Designing a minibinder against orotidine 5'-phosphate decarboxylase

The target is orotidine 5'-phosphate decarboxylase from Alphaproteobacteria.

Target sequence, possibly one domain of the protein: MILGRANPVYVALDTTDVGEATALAARLHDDVGGLKVGLEFFARNGHKGVREVNKAGDLPLFLDLKFHDIPNTVAGAVRSVMPLAPALLNVHALGGRAMMRAAQASAQDEAARLGITPPRLLAVTVLTSMNDADITEAGITGPVSDQVRRLAALTAEAGLDGVVCSAQEAAVLRADLGPDFLLVTPGVRPHWAAADDQKRVTTPREALAAGASVLVIGRPITASPDPRAAARRIQDDLAEGAVV

Starting binder sequence: SEERREARRWRYVSLRFGLKQDRRDLRLLRARKAAGEDTPAVRAEIEKTIRSIADYLRLLREVAEDAARD

This is the structural model for those sequences.
Amino acid sequence: MILGRANPVYVALDTTDVGEATALAARLHDDVGGLKVGLEFFARNGHKGVREVNKAGDLPLFLDLKFHDIPNTVAGAVRSVMPLAPALLNVHALGGRAMMRAAQASAQDEAARLGITPPRLLAVTVLTSMNDADITEAGITGPVSDQVRRLAALTAEAGLDGVVCSAQEAAVLRADLGPDFLLVTPGVRPHWAAADDQKRVTTPREALAAGASVLVIGRPITASPDPRAAARRIQDDLAEGAVV
Amino acid sequence: SEERREARRWRYVSLRFGLKQDRRDLRLLRARKAAGEDTPAVRAEIEKTIRSIADYLRLLREVAEDAARD
Repeated sequence: MILGRANPVYVALDTTDVGEATALAARLHDDVGGLKVGLEFFARNGHKGVREVNKAGDLPLFLDLKFHDIPNTVAGAVRSVMPLAPALLNVHALGGRAMMRAAQASAQDEAARLGITPPRLLAVTVLTSMNDADITEAGITGPVSDQVRRLAALTAEAGLDGVVCSAQEAAVLRADLGPDFLLVTPGVRPHWAAADDQKRVTTPREALAAGASVLVIGRPITASPDPRAAARRIQDDLAEGAVV
Repeated sequence: SEERREARRWRYVSLRFGLKQDRRDLRLLRARKAAGEDTPAVRAEIEKTIRSIADYLRLLREVAEDAARD
């Protein structure tokens, strides 16, 4: 539960149009747990665009910017976005322990000055676009699954709150890192939103069962003819799976 | 509950910060207009900023009203 919201679904606002993003945010206020805004939106629209989304949605914000720089620079970047009151914020674990600790300290210090709850800090481990060959080219000992586990462990040791991970990674990371570590999982979609997929994508229910804490869902909601109905249907799917 | 009060405090601070930024922006835009930049683009931005300020004030009233009910 983040900022008093039990709904685990964060809608990914993948548009760069502020008007479209704000309309979606306002429409979905009652039907999702939060919003995700990424690097493309932020690069085009900056602080002002994010403030418009915050105003319209009044929802917890995952500010998905993946900071990666030397420790002092990341601490400054974190401080700079804290007035946007993110609920979730992320950095690259590959930046190392000192950088991750500096991010955490900066977020805690600035939240105290603003009188708000600190954001939960997440790390990105290995980008989902990378395979074993890609990380080998970068000089990283593979396979990808081993690197994901190493970086997630480093993230926990640095004192961060969780990682972004795939649904396929959730079970092993839950086992490695315990019940309280946040696993934020993009790339899930319900069966009814998969039109032509020969290879099955993990559903929201399956991802939660595997150990995900938060689900990031984009086009199944945002590209639906009725985004509110799509978000509500996902909630119904999750409620059916919650029966034990 | 403490969680409800904390969420309300978060929302209040976020709205106050946005209001402060819009008021600064409006002041700067009006200064530009007065200095000779009285263009359709500057006028439109002034009108947009005034509407945004009104939105923040309305939302802040709603937060205060919600707090009073609890």

The structures here are predictions, and the binding outcomes are computed from them rather than measured.

The first variant changes glutamate 3 to alanine and phenylalanine 17 to tyrosine, both in the binder's first helix. Carrying these, the binder is predicted to be far stronger than the starting design. Tyr17 keeps phenylalanine's packing against the target's Arg51 and Pro83, reaches Leu84, and adds a hydrogen bond to His47. Position 3 only grazes the target either way. The new hydroxyl is a plausible contributor, though neither substitution is tested alone. Both carry forward in the running best.

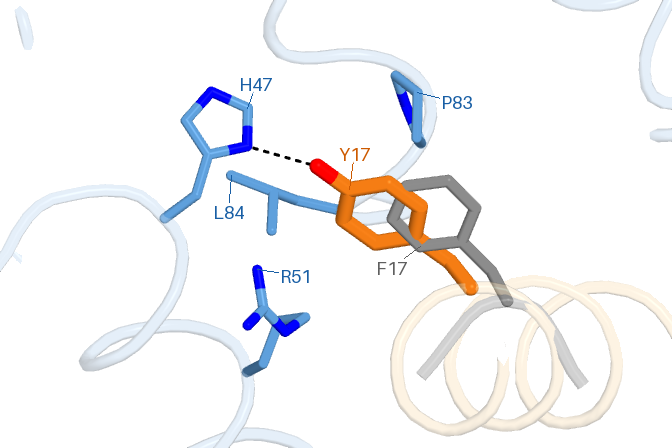
Phenylalanine 17 to tyrosine, with the old side chain gray, the new one orange, and target residues His47, Arg51, Pro83 and Leu84 blue. The close-ups each come from a single predicted structure, whose polar contacts are dashed; the description keeps to bonds found in a majority of the models.

For arginine 11 to asparagine, in the first helix, the computed result is a large loss of binding relative to the running best. Arg11 lies against the target's Asp58 and forms a salt bridge with it. The shorter, neutral asparagine instead meets target Ile116 and hydrogen-bonds to Thr117, with the binder sitting differently. This suggests that arginine helps set the binder's placement.

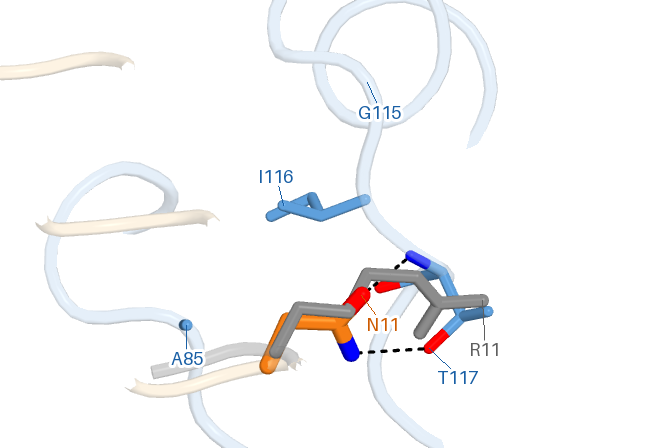
Arginine 11 to asparagine, with the old binder laid onto the new pose, near target Ile116 and Thr117.

Changing arginine 11 to methionine, along with leucine 59 to tryptophan in the second helix, makes predicted binding much worse. The original residues contact the target's Asp58 and Lys55, respectively. Methionine is long but uncharged, and tryptophan needs more room than leucine. The variant cannot be placed reliably on the target, so its contacts are unknown, and either substitution could be responsible.

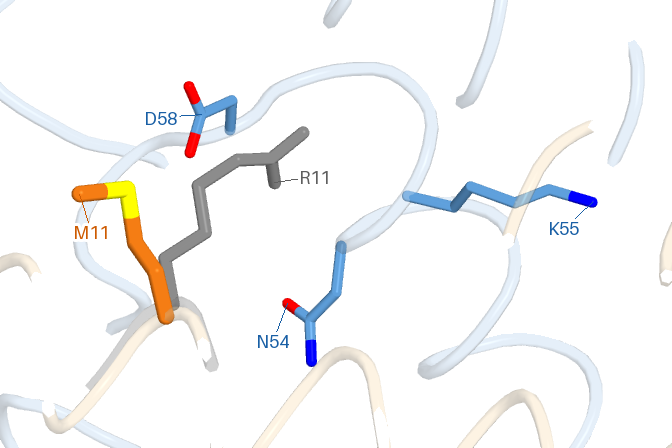
Arginine 11 to methionine, laid onto the earlier design's pose beside target Asn54, Lys55 and Asp58.

As a result of changing arginine 11 to tyrosine alone, modelled affinity decreases sharply. No dependable bound arrangement emerges. Tyrosine offers bulk and a hydrogen-bonding group, but these apparently cannot replace a flexible, positively charged side chain beside the target's Asp58.

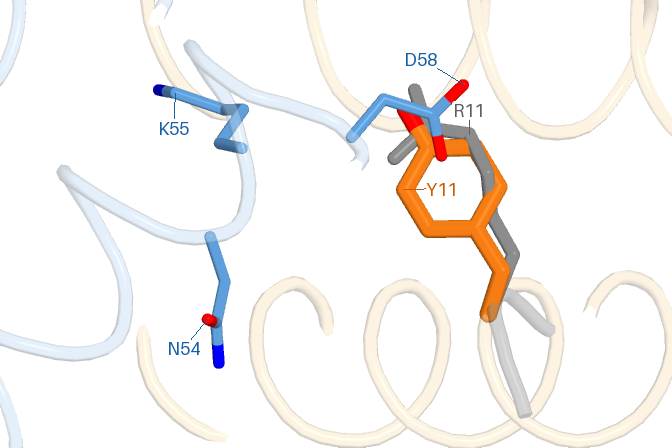
Arginine 11 to tyrosine, overlaid on the earlier pose with target Asn54, Lys55 and Asp58.

The predicted affinity conferred by glutamate 6 to glutamine, in the first helix, roughly equals that of the running best. Glu6 rests against the target's Leu3 and Thr117 and hydrogen-bonds to the latter. Glutamine loses the packing but keeps the bond, which suggests that hydrogen bonding matters more here than charge. With no clear gain, Glu6 stays.

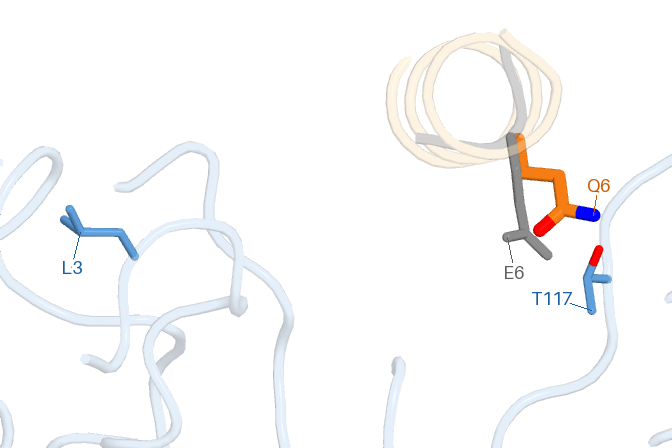
Glutamate 6 to glutamine, beside target Leu3 and Thr117.

With three first-helix substitutions, arginine 11 to proline, tyrosine 17 to alanine and aspartate 25 to threonine, the binder is expected to be far weaker than the running best. Its position on the target is uncertain. The changes remove the partner of target Asp58 and the ring that meets target His47, Arg51, Pro83 and Leu84, and proline tends to disrupt helices. Binder Asp25 has only marginal contact beforehand, but the three effects cannot be separated.

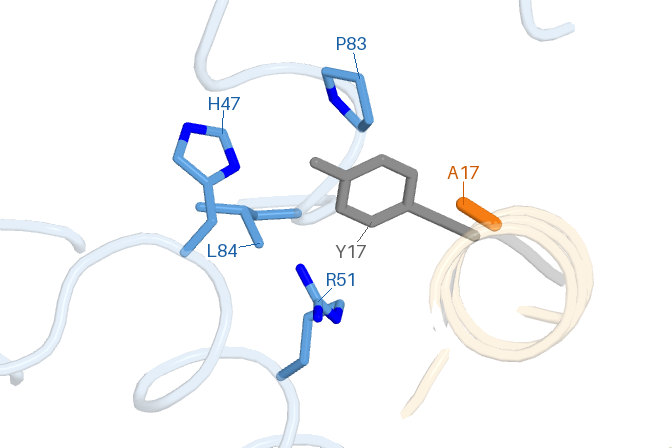
Tyrosine 17 to alanine, laid onto the earlier pose among target His47, Arg51, Pro83 and Leu84.

When glutamate 6 changes to tyrosine, the result is a large loss in predicted binding. The contacts with the target's Leu3 and Thr117 disappear, and the ring finds no lasting replacement. Since glutamine is tolerated, the position seems to suit a slender polar side chain that can reach Thr117.

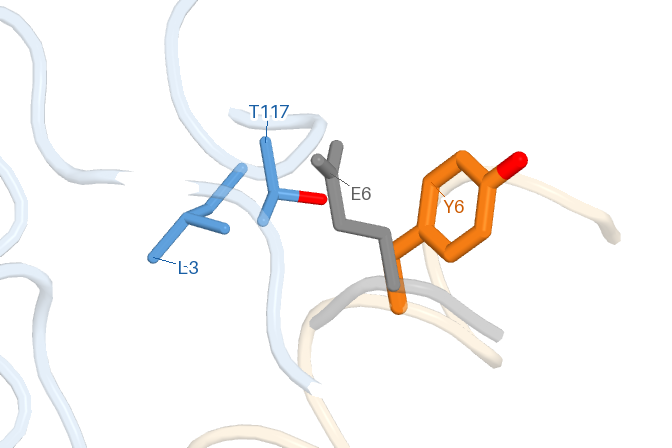
Glutamate 6 to tyrosine, with target Leu3 and Thr117.

Together, alanine 3 to isoleucine, arginine 11 to alanine and serine 52 to aspartate make computed binding much worse. In the running best, Ala3 skims the target, Arg11 pairs with its Asp58, and Ser52 in the second helix hydrogen-bonds to its Lys55. Aspartate could in principle pair with that lysine, but there is no trustworthy complex to inspect. The loss fits the other Arg11 replacements without isolating that cause.

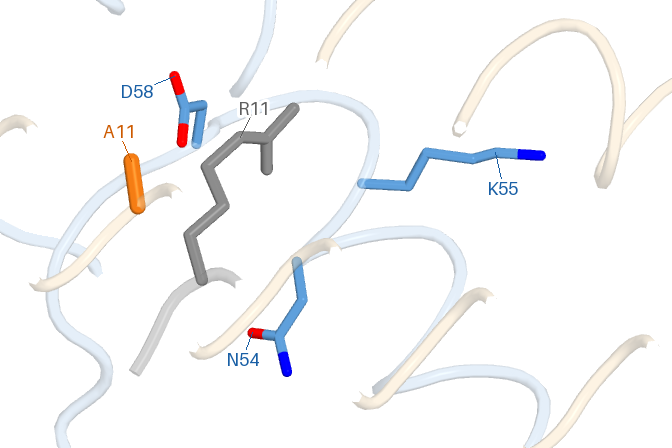
Arginine 11 to alanine, with target Asn54, Lys55 and Asp58.

On changing valine 13 to leucine in the first helix, predicted affinity falls steeply. Valine nestles against the target's Leu114 and Ile116, whereas leucine keeps only Ile116. Binder Tyr17 also loses its packing against target Arg51 and Leu84. Valine and leucine are both hydrophobic, so shape is the likely problem: the longer side chain may disturb the fit one helical turn away.

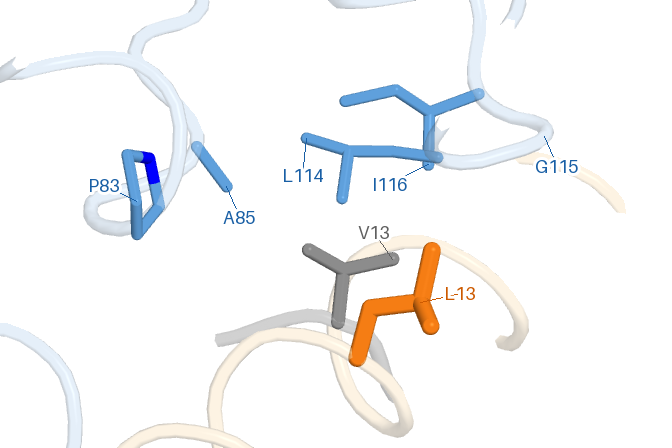
Valine 13 to leucine, near target Pro83, Ala85, Leu114 and Ile116.

The modelled affinity with arginine 9 to methionine trails that of the running best. Both side chains at this first-helix position only brush the target's Gly115 and Ile116, so the contacts do not explain the loss.

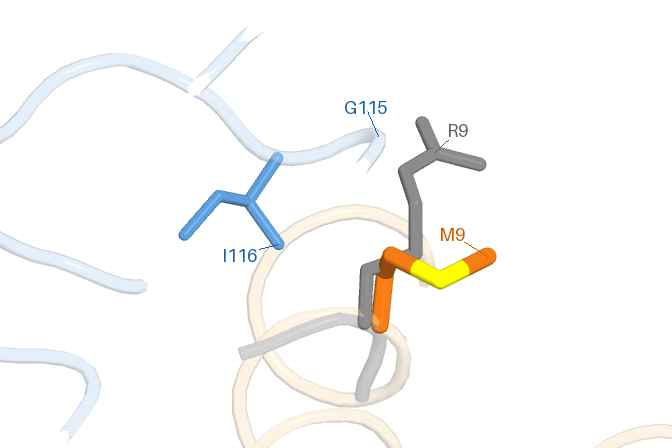
Arginine 9 to methionine, beside target Gly115 and Ile116.

Carrying glutamine 21 to glutamate in the first helix, the binder is predicted to be stronger, and it becomes the running best. Both residues lie against the target's Arg51. A negative charge may suit that positive neighbor, although no salt bridge appears. Meanwhile, binder Arg11 trades its salt bridge with target Asp58 for packing against Gly57 and a hydrogen bond to that residue's backbone, so arginine's value seems to extend beyond one charge pair.

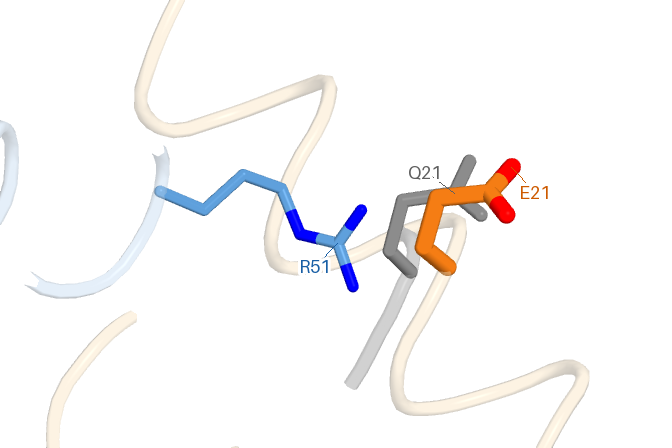
Glutamine 21 to glutamate, next to target Arg51.

For tyrosine 17 to glutamine, the computed result is a large loss of binding. Glutamine keeps the target's Pro83 and reaches Ile116, but gives up His47, Arg51 and Leu84. Binder Glu6, Ala7 and Trp10 also lose packing. Salt bridges form from binder Arg11 and Asp25 to target Asp58 and Arg51, respectively, yet apparently cannot make up for the poorer fit along the helix.

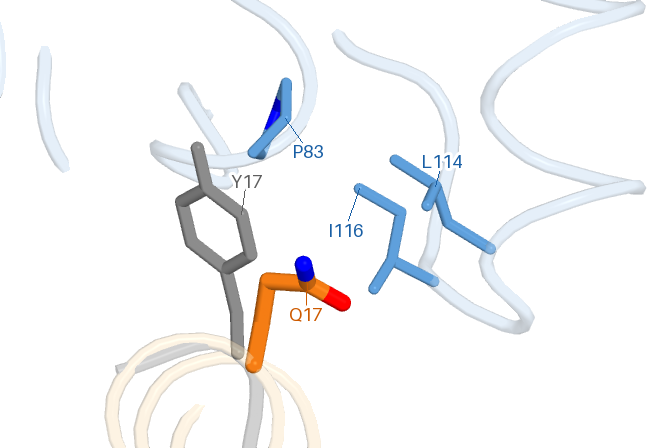
Tyrosine 17 to glutamine, with the old binder laid onto the new pose, near target Pro83, Leu114 and Ile116.

Changing glycine 18 to tyrosine makes predicted binding much worse. This first-helix glycine makes only glancing contact with the target's Arg51, and the variant has no reliable docked position. There may be too little room for a ring here, though the contacts cannot confirm it.

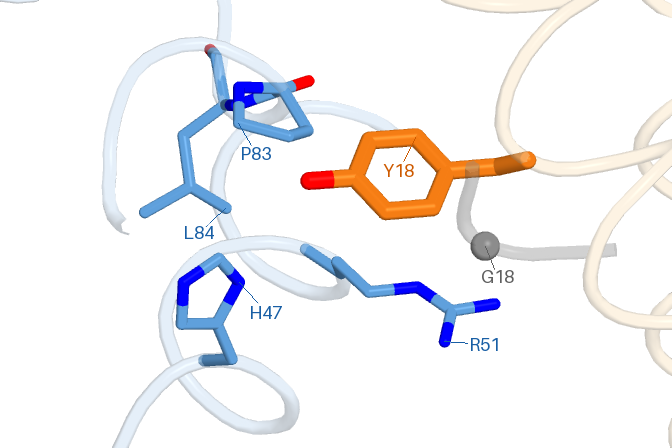
Glycine 18 to tyrosine, with target His47, Arg51, Pro83 and Leu84.

As a result of tryptophan 10 to arginine, in the first helix, predicted affinity increases. Tryptophan covers the target's loop residues Leu3, Ala85, Pro86, Ala87 and Ile116. Arginine still leans on Ala85 and Ile116 while hydrogen-bonding to the backbone of Ala85, Pro86 and Thr117. Its hydrocarbon stem and polar tip plausibly suit loops that offer both nonpolar surface and backbone carbonyls. Some contacts elsewhere lapse, including binder Tyr17's hydrogen bond to target His47, but Arg10 joins the running best.

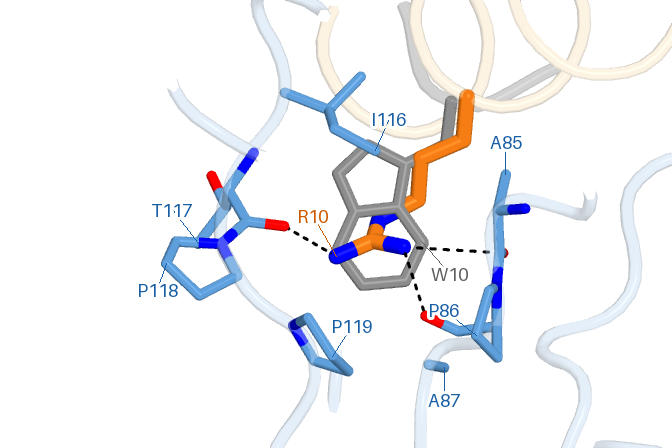
Tryptophan 10 to arginine, among target Ala85, Pro86, Ala87, Ile116 and Thr117.

The affinity expected from leucine 59 to glutamate falls short of the running best's. Leucine presses against the target's Lys55, while glutamate hardly reaches it. Lysine has a long nonpolar stem, and offering it an opposite charge apparently does not repay the lost packing here.

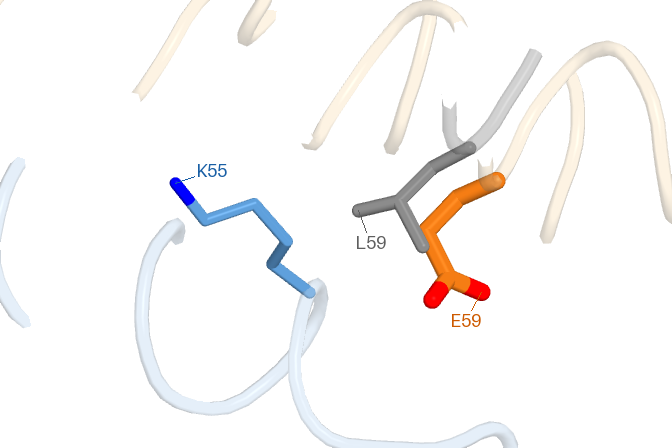
Leucine 59 to glutamate, beside target Lys55.

With tyrosine 17 changed to aspartate, the binder is predicted to be weaker than the running best. Aspartate forms a salt bridge with the target's Arg51 and keeps Pro83, but loses His47 and Leu84. Binder Arg11 also leaves target Gly57 and regains its bridge to Asp58. Again, new charge pairs seem to be worth less than tyrosine's broad fit.

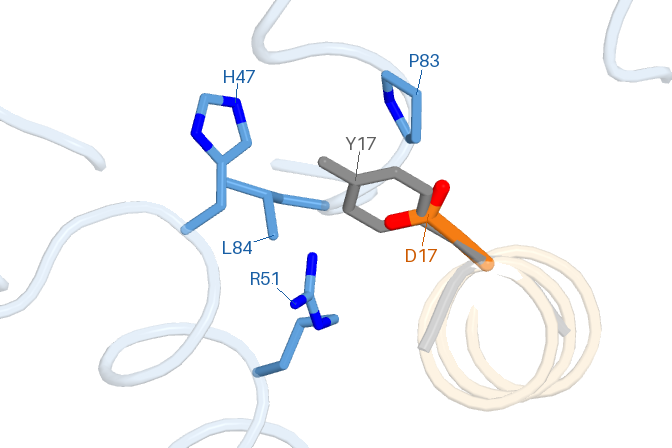
Tyrosine 17 to aspartate, among target His47, Arg51, Pro83 and Leu84.

For the variant combining arginine 9 to glutamine, arginine 10 to tyrosine and aspartate 55 to lysine, the result is a predicted gain in binding. Gln9 remains peripheral. Tyr10 keeps the packing against target Ala85 and Ile116, extends it to Leu3 and Pro86, and now makes its backbone hydrogen bonds to Thr117 and Pro118. In the second helix, binder position 55 gives up a salt bridge with the target's own Lys55 and simply rests against it.

Elsewhere, binder Ala7 and Val13 gain packing and Arg11 recovers its salt bridge, while Glu6 and Arg11 lose hydrogen bonds to the target backbone. Tyrosine may combine the advantages of tryptophan and arginine, but no single substitution can take the credit. All three carry forward.

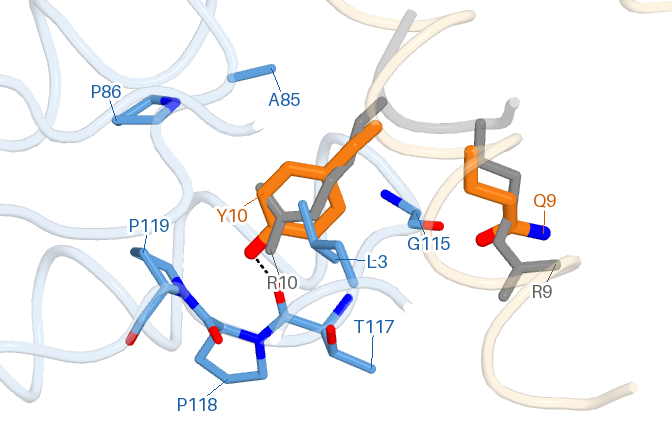
Arginine 10 to tyrosine and arginine 9 to glutamine, near target Leu3, Ala85, Pro86, Gly115, Thr117 and Pro118.

Changing tyrosine 17 to tryptophan makes modelled binding worse. In the running best, Tyr17 hydrogen-bonds to the target's His47 and Arg51 and sits against Arg51, Pro83 and Leu84. Tryptophan retains only Pro83, suggesting that the larger ring fits poorly. Renewed contact between binder Leu59 and target Lys55 does not appear to compensate.

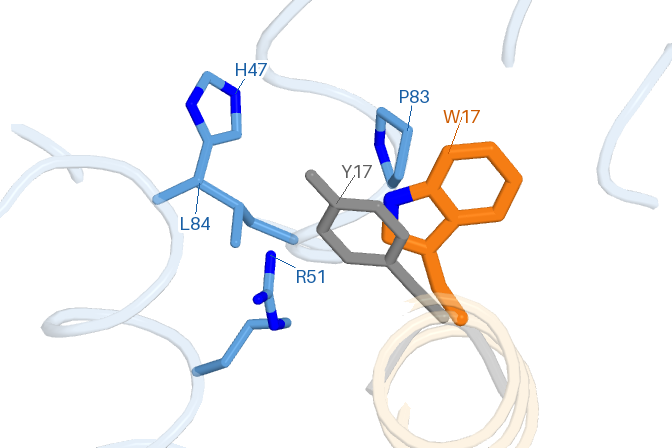
Tyrosine 17 to tryptophan, with target His47, Arg51, Pro83 and Leu84.

The best design overall differs from the start by Ala3, Gln9, Tyr10, Tyr17, Glu21 and Lys55. It is predicted to bind far better, with a confidently modelled interface.

Final binder sequence: SEARREARQYRYVSLRYGLKEDRRDLRLLRARKAAGEDTPAVRAEIEKTIRSIAKYLRLLREVAEDAARD

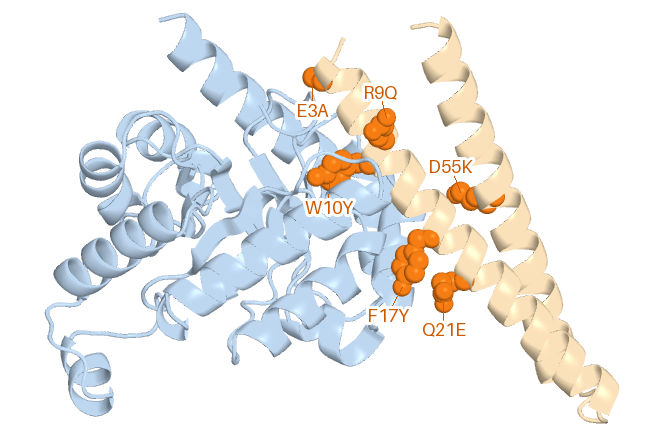
The whole final complex, with the target pale blue, the binder pale orange, and side chains that differ from the start as orange spheres.

The predictions favor an interface carried mainly by the binder's first helix. Position 11 prefers arginine beside target Asn54 and Asp58, and every variant lacking it fares far worse. Position 17 prefers tyrosine, which combines packing and hydrogen bonding among target His47, Arg51, Pro83 and Leu84. Position 10 does best with a side chain that both covers target Ala85 and Ile116 and bonds to the nearby backbone, as arginine and tyrosine do.

Around these, the predictions favor a compact valine at 13, glutamate or glutamine at 6 to reach target Thr117, and glutamate at 21 beside target Arg51. On the second helix, binder Ser52, Lys55 and Tyr56 gather around the target's Lys55, and leucine serves better than glutamate at 59. The changes to avoid are added bulk at binder positions 6, 13, 17 and 18, methionine at 9, and giving up well-fitted packing merely to offer the target an opposite charge.